User: The target is the uncharacterized protein YqkB from Bacillus subtilis.

Target sequence: MNIHVTDAAKQALQQAFDANPGKKAQLRYDAEGCGCAVSGVPTIWLAEELTGQCEQLETNGIPLYIQSSQKVFFDDQMTIDYNEKAKTLALKSPAEMLSPRMSILVK

Starting antibody Fv, with heavy (HC) and light (LC) chains each numbered sequentially: VH: QVQLVQSGAEVKKPGASVKVSCKASGYTGTNYYVNWMRQAPGQGLEWMGWILLLDGATTYADKFQGRVTFTLDTSISTAYMELSRLRSDDTAVYYCARQLIPTPGKLLYWGQGTLVTVSS VL: DVVMTQSPLSLPVTLGQPASISCRSSQSLLNSNGFNSVHWYLQKPGQSPQLLIYLAEYQDSGVPDRFSGSGSGTDFTLKISRVEAEDVGVYYCMQTYQLPSTFGQGTKLEIK

Predicted structure:
């Protein structure tokens, strides 16, 4: 699983890392908030501890993890982009917008 | 281009079963649900449940629990919906639709629909 | 189950004029990530439904810019800024906040 992070997205992620020293970033399919399995969305979590059995994703210089059981929710090739107008991250595959607004949540 | 082609119309008697097929072409990924919906004549859409392509895990709407079964044959890229103990109020057009897992409610590709008529 | 109530159920519109369709849910559809789990579909005559708007406000790829979605919590709106002949059909809102997923009753848009 490979993720390309655009320069603008790297800047946004680095700002979040700098504000939260000692925390690790993980990509999650986040079904929390309603207990409804049909409403999960991609999210980046910043936490001191990784959840479950995690592996490091191959990226272009951004340390990012994923729980191995959650890989099924994502594509093998993805891009984390930054929407300057909305001031949010976005997650894409070659074929599809996976999330038009991907939050960074501090845990 | 992703296409979903469903099996042809069926006429059944009450108490019978029907099995509708949904064949996908033009898609190679595994990270999606196949949803099943129905639409009774002159009525709106009703969600019946879904099946995860990766492992065949199913969720059925409570209304259909015990009467409906979703299955997969991945060797021919085909999903199936079987509804048993048919009643006249099961007369509807049945649809399959593919949903990308990370994007809720994004059912991009729909089959053409299969009319199932249940009459005595 | 979450009940989705559409208004109006019948919507005759003059070509080139705006149209607006309301969808109201029996409970809030706003999840903890700030997304409203409401989606809009168009079923053209004799066709399968097609996605227009997902998560209340985001256009699907290839959907004309004249379609827009808005709302939060329990009240949602689909707008067509300028109705064209190809927009005729039945519009459905769908919630994916809670199982089972449910649809509104549909709004039939016709050219008058």
């Amino acid at each position: 699983m490979n993720i390309h992070v655009t320069d603008a997205a790297k800047q946004a992620l680095q700002q979040a890392f700098d504000a939260n020293p000692g925390k690790k970033a993980q990509l999650r399919y986040d079904a929390e908030g309603c207990g409804c399995a049909v409403s999960g969305v991609p999210t980046i979590w910043l936490a001191e501890e990784l959840t479950g059995q995690c592996e490091q994703l191959e990226t272009n210089g951004i340390p990012l993890y994923i729980q191995s059981s959650q890989k099924v929710f994502f594509d093998d090739q993805m891009t984390i982009d930054y929407n300057e107008k909305a001031k949010t991250l976005a997650l894409k595959s070659p074929a599809e917008m996976l999330s038009p607004r991907m939050s960074i949540l501090v845990k | 281009q992703v296409q979903l082609v469903q099996s042809g119309a069926e006429v059944k008697k009450p108490g019978a079963s029907v099995k509708v097929s949904c064949k996908a072409s033009g898609y190679t990924g595994t990270n999606y649900y196949v949803n099943w919906m129905r639409q009774a004549p002159g009525q709106g859409l009703e969600w019946m449940g879904w099946i995860l392509l990766l492992d065949g895990a199913t969720t059925y709407a409570d209304k259909f629990q015990g009467r409906v079964t979703f299955t997969l044959d991945t060797s021919i890229s085909t999903a199936y919906m079987e509804l048993s103990r048919l009643r006249s109020d099961d007369t509807a057009v049945y649809y399959c639709a593919r949903q990308l897992i990370p994007t809720p409610g994004k059912l991009l590709y729909w089959g053409q629909g299969t009319l199932v008529t249940v009459s005595s | 189950d979450v009940v989705m109530t559409q208004s109006p159920l019948s919507l005759p519109v003059t070509l080139g004029q705006p149209a607006s369709i309301s969808c109201r849910s029996s409970q809030s559809l706003l999840n903890s990530n700030g997304f409203n789990s409401v989606h809009w579909y168009l079923q053209k005559p004799g066709q399968s439904p097609q996605l227009l708007i997902y998560l209340a406000e985001y256009q699907d790829s290839g959907v004309p810019d004249r379609f827009s979605g808005s709302g939060s919590g329990t009240d949602f709106t689909l707008k067509i800024s300028r109705v064209e002949a190809e927009d005729v059909g039945v519009y459905y809102c769908m919630q994916t906040y809670q199982l089972p997923s449910t649809f509104g009753q549909g709004t039939k848009l016709e050219i008058k």

Advisor: All structures and binding outcomes here are computed rather than measured, so they may be mistaken.

User: What do HC Q99→V and LC F35→I do?

Advisor: This variant is predicted to bind more weakly, so the start remains the current lead. HC Q99 has no stable target contact, while the LC F35 ring rests on target V41 and R101. The variant cannot be placed reliably, leaving the cause open.

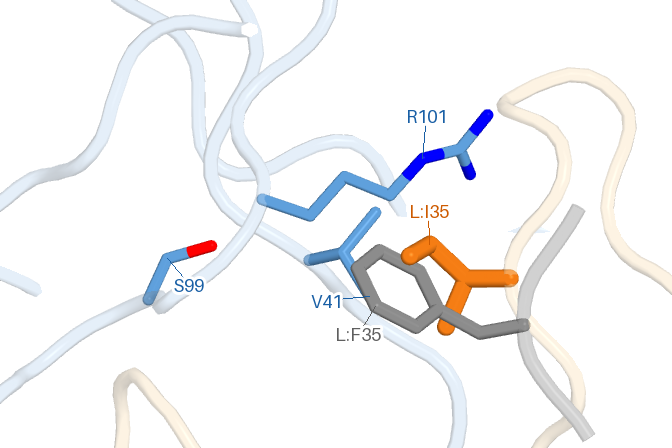
LC F35→I near target V41, S99 and R101, with the old side chain gray, the new one orange and target residues blue. Throughout, dashed lines are the polar contacts of just the one model drawn; a bond that most other predictions lack is treated as absent in the text.

User: How about HC W50→M with LC S32→Q?

Advisor: Computed binding hardly moves, and neither swap is kept. Methionine covers target V38 as tryptophan does. In CDR-L1, glutamine trades serine's hydrogen bond to the target G33 backbone for bonds to D30 and E32.

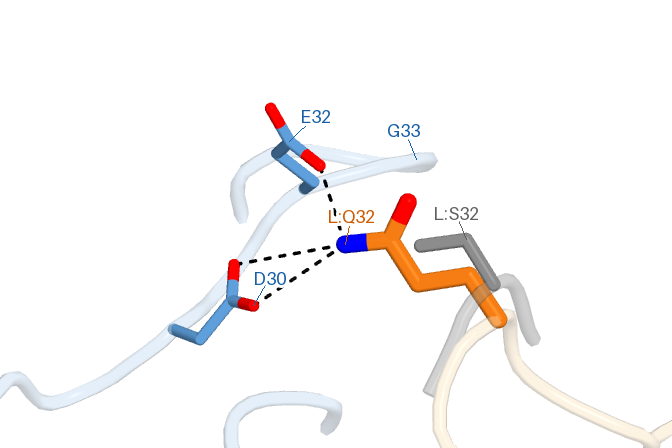
LC S32→Q beside target D30, E32 and G33.

User: And HC P104→N with LC F35→Q?

Advisor: The pair comes out far ahead in the prediction and becomes the current lead. HC P104, in CDR-H3, lies against target V38 through V41, whereas asparagine only brushes that stretch. Glutamine likewise loosens contact with target V41 and R101. These lighter contacts don't explain the gain, but new ones elsewhere may: HC Y27 hydrogen-bonds to target D75, and HC R98 forms a salt bridge with target E96.

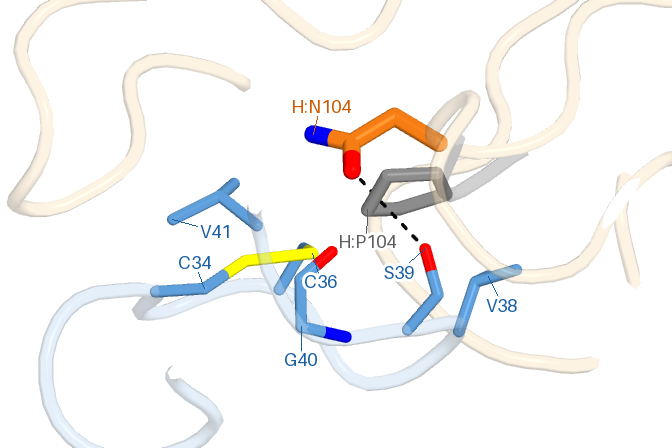
HC P104→N beside target V38, S39, G40 and V41.

User: What happens with HC N31→L, HC K106→F and LC Y97→F?

Advisor: Computed binding goes down sharply, and the lead stands. No reliable structure emerges, but leucine cannot reproduce HC N31's hydrogen bond to target D75, nor phenylalanine HC K106's salt bridge to target E96. Those losses plausibly matter more than changing LC Y97, which only grazes the target.

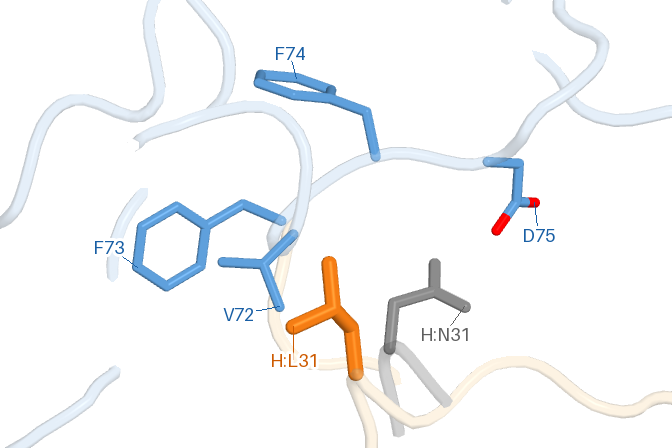
HC N31→L near target F73, F74 and D75.

User: What about HC W50→K and LC S32→T?

Advisor: They score below the current lead and are dropped. Lysine hydrogen-bonds to the target A37 backbone, and threonine turns a faint contact with target E32 into a hydrogen bond. Losing the nonpolar cover on target V38, which tryptophan and methionine both supply, may outweigh these additions.

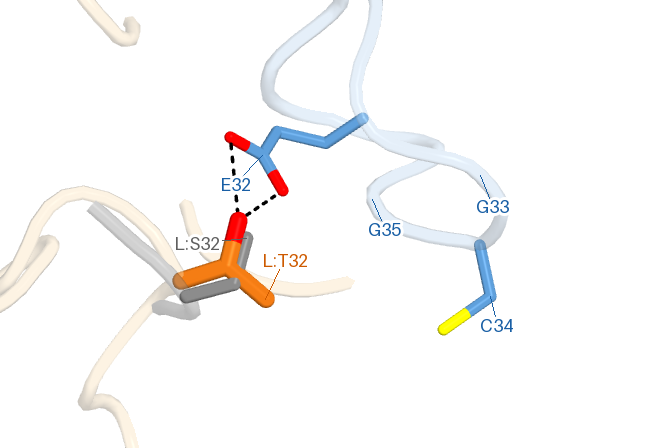
LC S32→T beside target E32, G33 and C34.

User: How do HC P102→A, LC N31→H and LC Q35→M fare?

Advisor: The combination is computed to be unfavorable and is set aside. Alanine keeps proline's contact with target Y29 but loses P42 and L98, and the HC K106 salt bridge also disappears. Histidine's new bond to the target S39 backbone and methionine's closer fit against target V41, P100 and R101 apparently don't compensate.

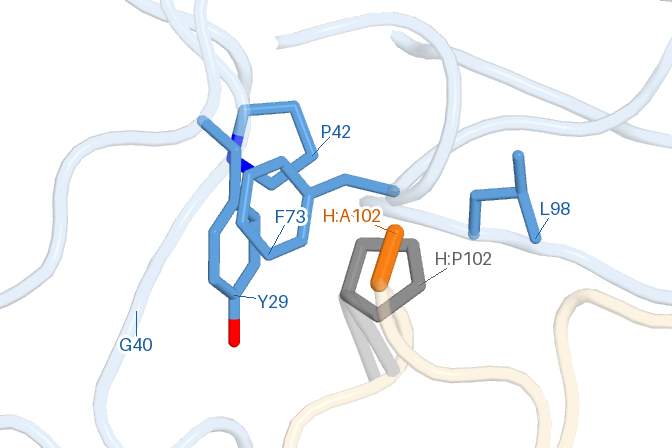
HC P102→A among target Y29, P42 and L98.

User: And HC L108→H with LC N31→A?

Advisor: This variant probably comes out behind in the prediction, so the lead holds. Alanine finds a new contact with target C34, but histidine only skims target E96, where leucine sits snugly.

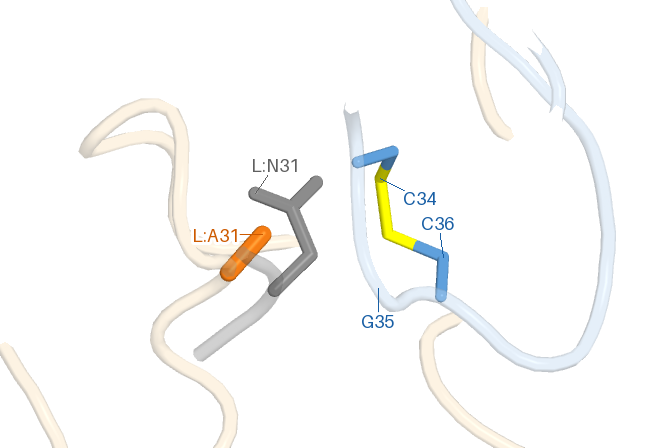
LC N31→A beside target C34, G35 and C36.

User: What comes of HC I101→W and LC N33→D?

Advisor: They score about level with the current lead, which stays. Tryptophan retains isoleucine's contact with target F73 but not Y29. Aspartate remains against target V41, without the backbone bond to R101. The whole antibody shifts, perhaps accommodating the larger ring.

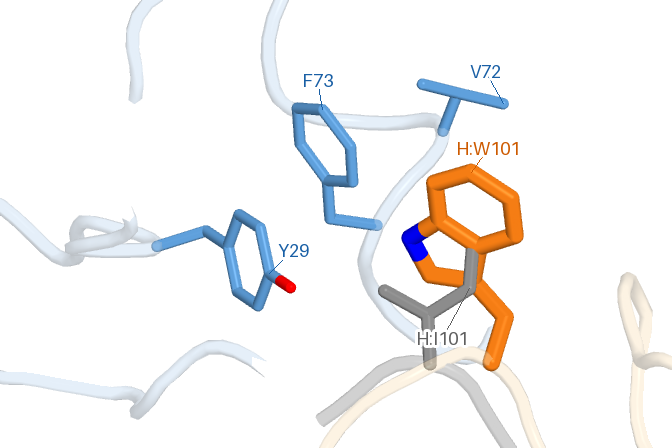
HC I101→W near target Y29, V72 and F73.

User: What about HC V34→N, HC P102→L and HC N104→E?

Advisor: Computed binding goes down, and none is kept. Leucine gains target F73 and F74 but loses L98, while glutamate settles against target V38. HC Y27 and HC N31 lose their bonds to target D75, a possible cause. HC position 34 has no stable target contact either way, though it could affect loop shape.

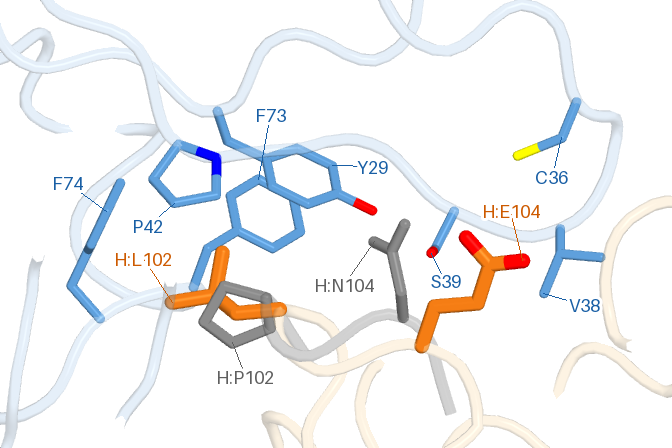
HC P102→L and HC N104→E with target Y29, V38, P42, F73 and F74.

User: And HC K106→Q with LC T96→N?

Advisor: This variant is predicted to bind far more weakly and is discarded. Glutamine preserves lysine's hydrogen bond to the target M97 backbone but, being neutral, loses the salt bridge to target E96. LC position 96 only grazes the target before and after, so the missing charge is the likelier cause.

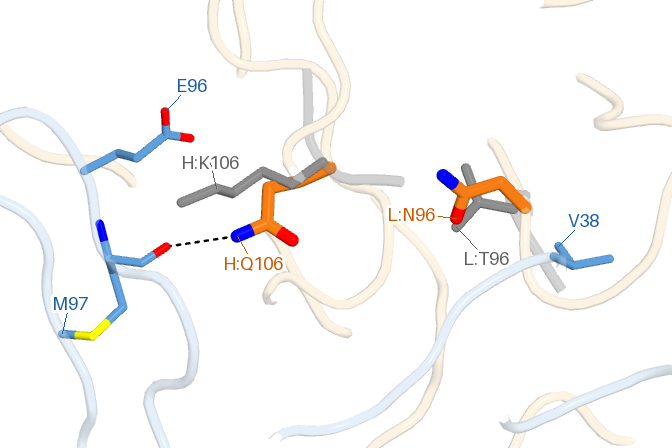
HC K106→Q and LC T96→N with target V38, E96 and M97.

User: How about HC L100→H, HC P102→L and LC Q35→F?

Advisor: Computed binding goes up greatly, making this the current lead. Histidine gives up contact with target E96, keeps L98 and adds a hydrogen bond to D75. HC L102 holds proline's partners, target Y29, P42 and L98, and also reaches F73 and F74. The restored LC F35 lies against target V41, P100 and R101. Fuller hydrophobic packing probably helps, but HC L102 also appears in an unfavorable variant, so the credit belongs to the set.

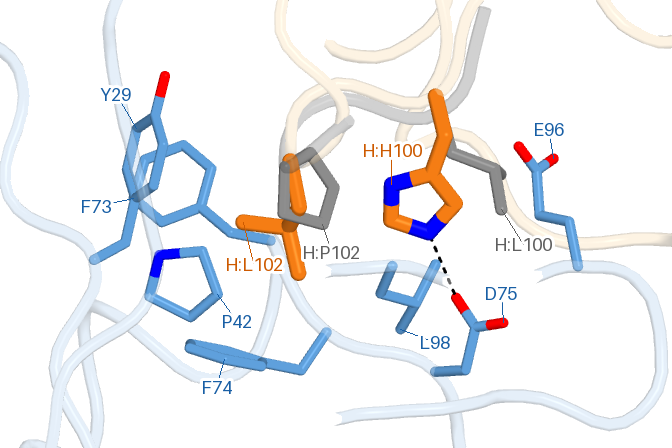
HC P102→L and HC L100→H with target Y29, P42, F73, F74, D75 and L98.

User: What do HC L54→I and LC Y97→F change?

Advisor: They are computed to be roughly neutral and are not kept. In CDR-H2, isoleucine touches target F73 as well as V72, and in CDR-L3, phenylalanine picks up target C36. Extra contacts alone don't guarantee a better prediction.

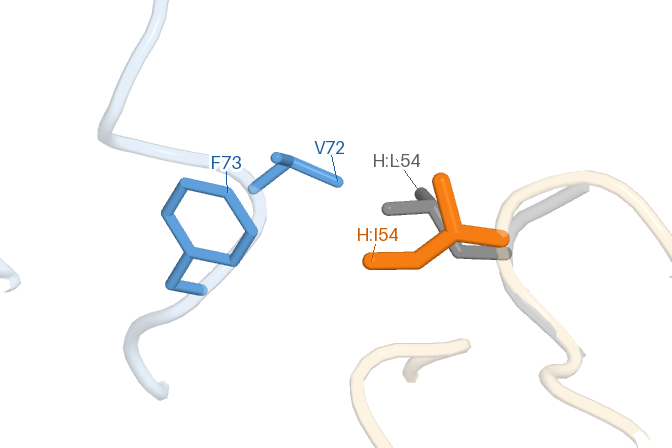
HC L54→I beside target V72 and F73.

User: And LC S32→G with LC T96→S?

Advisor: The variant comes out about even in the prediction, leaving the lead in place. Glycine loses serine's hydrogen bond to target E32, suggesting that bond is dispensable. LC position 96 goes from no stable contact to a glancing one with target V38.

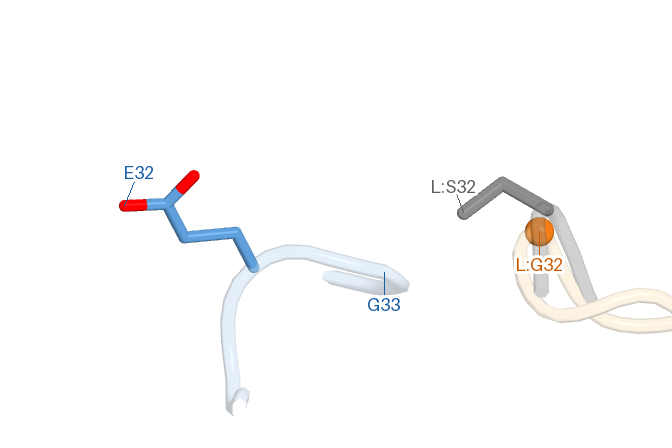
LC S32→G beside target E32 and G33.

User: What happens with HC I101→V and HC N104→L?

Advisor: This variant scores slightly above the current lead and replaces it. Valine keeps contact with target F73, and its backbone now hydrogen-bonds to target S39. Leucine exchanges asparagine's bond to the target S39 backbone for nonpolar contact with V41, which LC N33 relinquishes. These trades may explain why the gain is small.

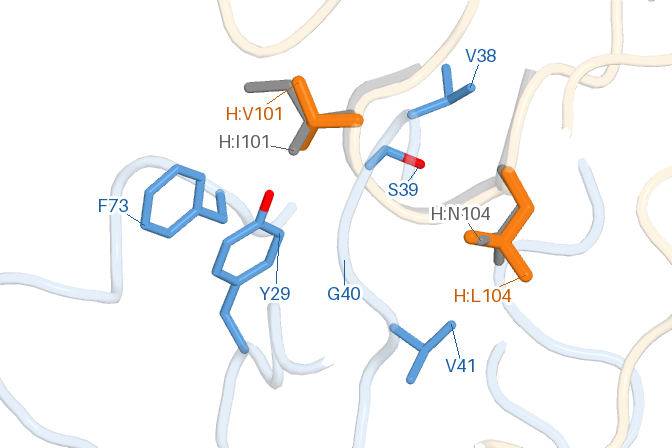
HC N104→L and HC I101→V with target S39, V41 and F73.

User: How about HC Q99→H and LC N33→D?

Advisor: Computed binding is essentially unchanged, and so is the lead. Histidine loses glutamine's faint contacts with target V38 and S39. Aspartate keeps the backbone bond to target R101 and touches V41, but sits near the similarly charged target E32.

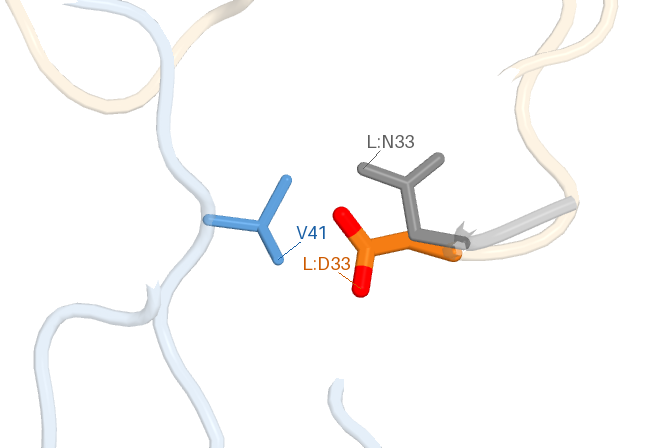
LC N33→D beside target V41.

User: And HC L102→A with LC F35→D?

Advisor: They score about the same as the current lead and are not adopted. Of leucine's broad contacts, alanine retains only target P42. Aspartate replaces phenylalanine's packing with a salt bridge to target R101. That bridge, and HC V101 newly engaging target Y29, may offset the losses.

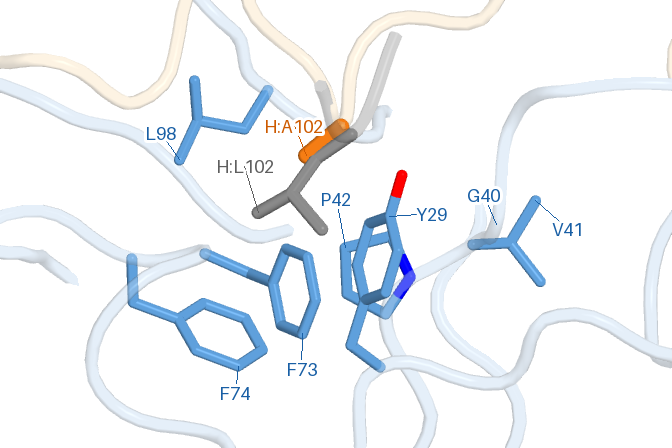
HC L102→A among target Y29, P42, F73, F74 and L98.

User: What about HC V101→H with LC F35→D?

Advisor: This pair comes out behind in the prediction and is dropped. Histidine stays on target F73 and bonds to Y29, but the backbone bond to target S39 goes. Here aspartate only brushes target V41 and R101, so the ring's packing may be lost without a salt bridge to repay it.

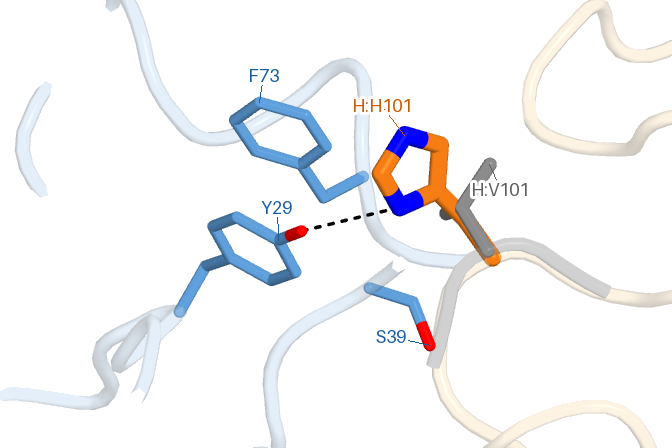
HC V101→H near target Y29, S39 and F73.

User: Which design is best overall?

Advisor: The variant carrying HC L100→H, I101→V, P102→L and P104→L, with the starting LC, is predicted to bind far more tightly than the start, and its interface is modelled with confidence.

Its sequence: VH: QVQLVQSGAEVKKPGASVKVSCKASGYTGTNYYVNWMRQAPGQGLEWMGWILLLDGATTYADKFQGRVTFTLDTSISTAYMELSRLRSDDTAVYYCARQHVLTLGKLLYWGQGTLVTVSS VL: DVVMTQSPLSLPVTLGQPASISCRSSQSLLNSNGFNSVHWYLQKPGQSPQLLIYLAEYQDSGVPDRFSGSGSGTDFTLKISRVEAEDVGVYYCMQTYQLPSTFGQGTKLEIK

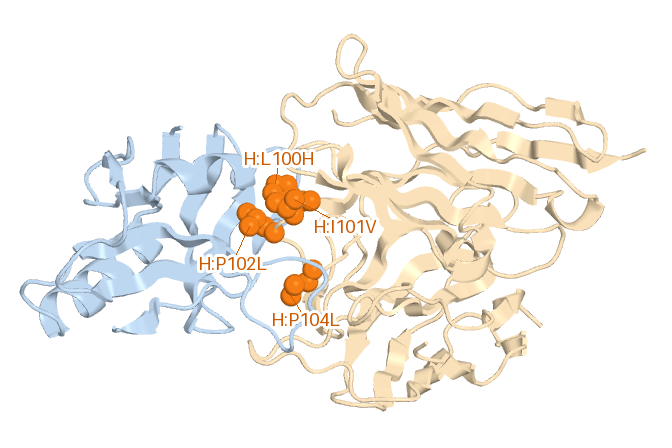
The final complex, with the target pale blue, the binder pale orange and side chains that differ from the start as orange spheres.

User: What does this target want from a binder?

Advisor: The predictions favor a CDR-H3 with a largely nonpolar tip and polar flanks. HC V101 and HC L102 meet the patch of target Y29, P42, F73, F74 and L98, while HC L104 covers target V41. Positive HC R98 and HC K106 pair with target E96, and hydrogen-bond donors HC Y27, N31 and H100 surround target D75. Aromatic LC F35, Y54 and Y58 gather around target P100.

They argue against removing the charge at HC 106, adding one at HC 50, or disrupting the bonds to target D75, and probably against proline at HC 104. LC positions 32 and 33 look more tolerant. Because every variant combines swaps, these preferences for single positions remain inferences.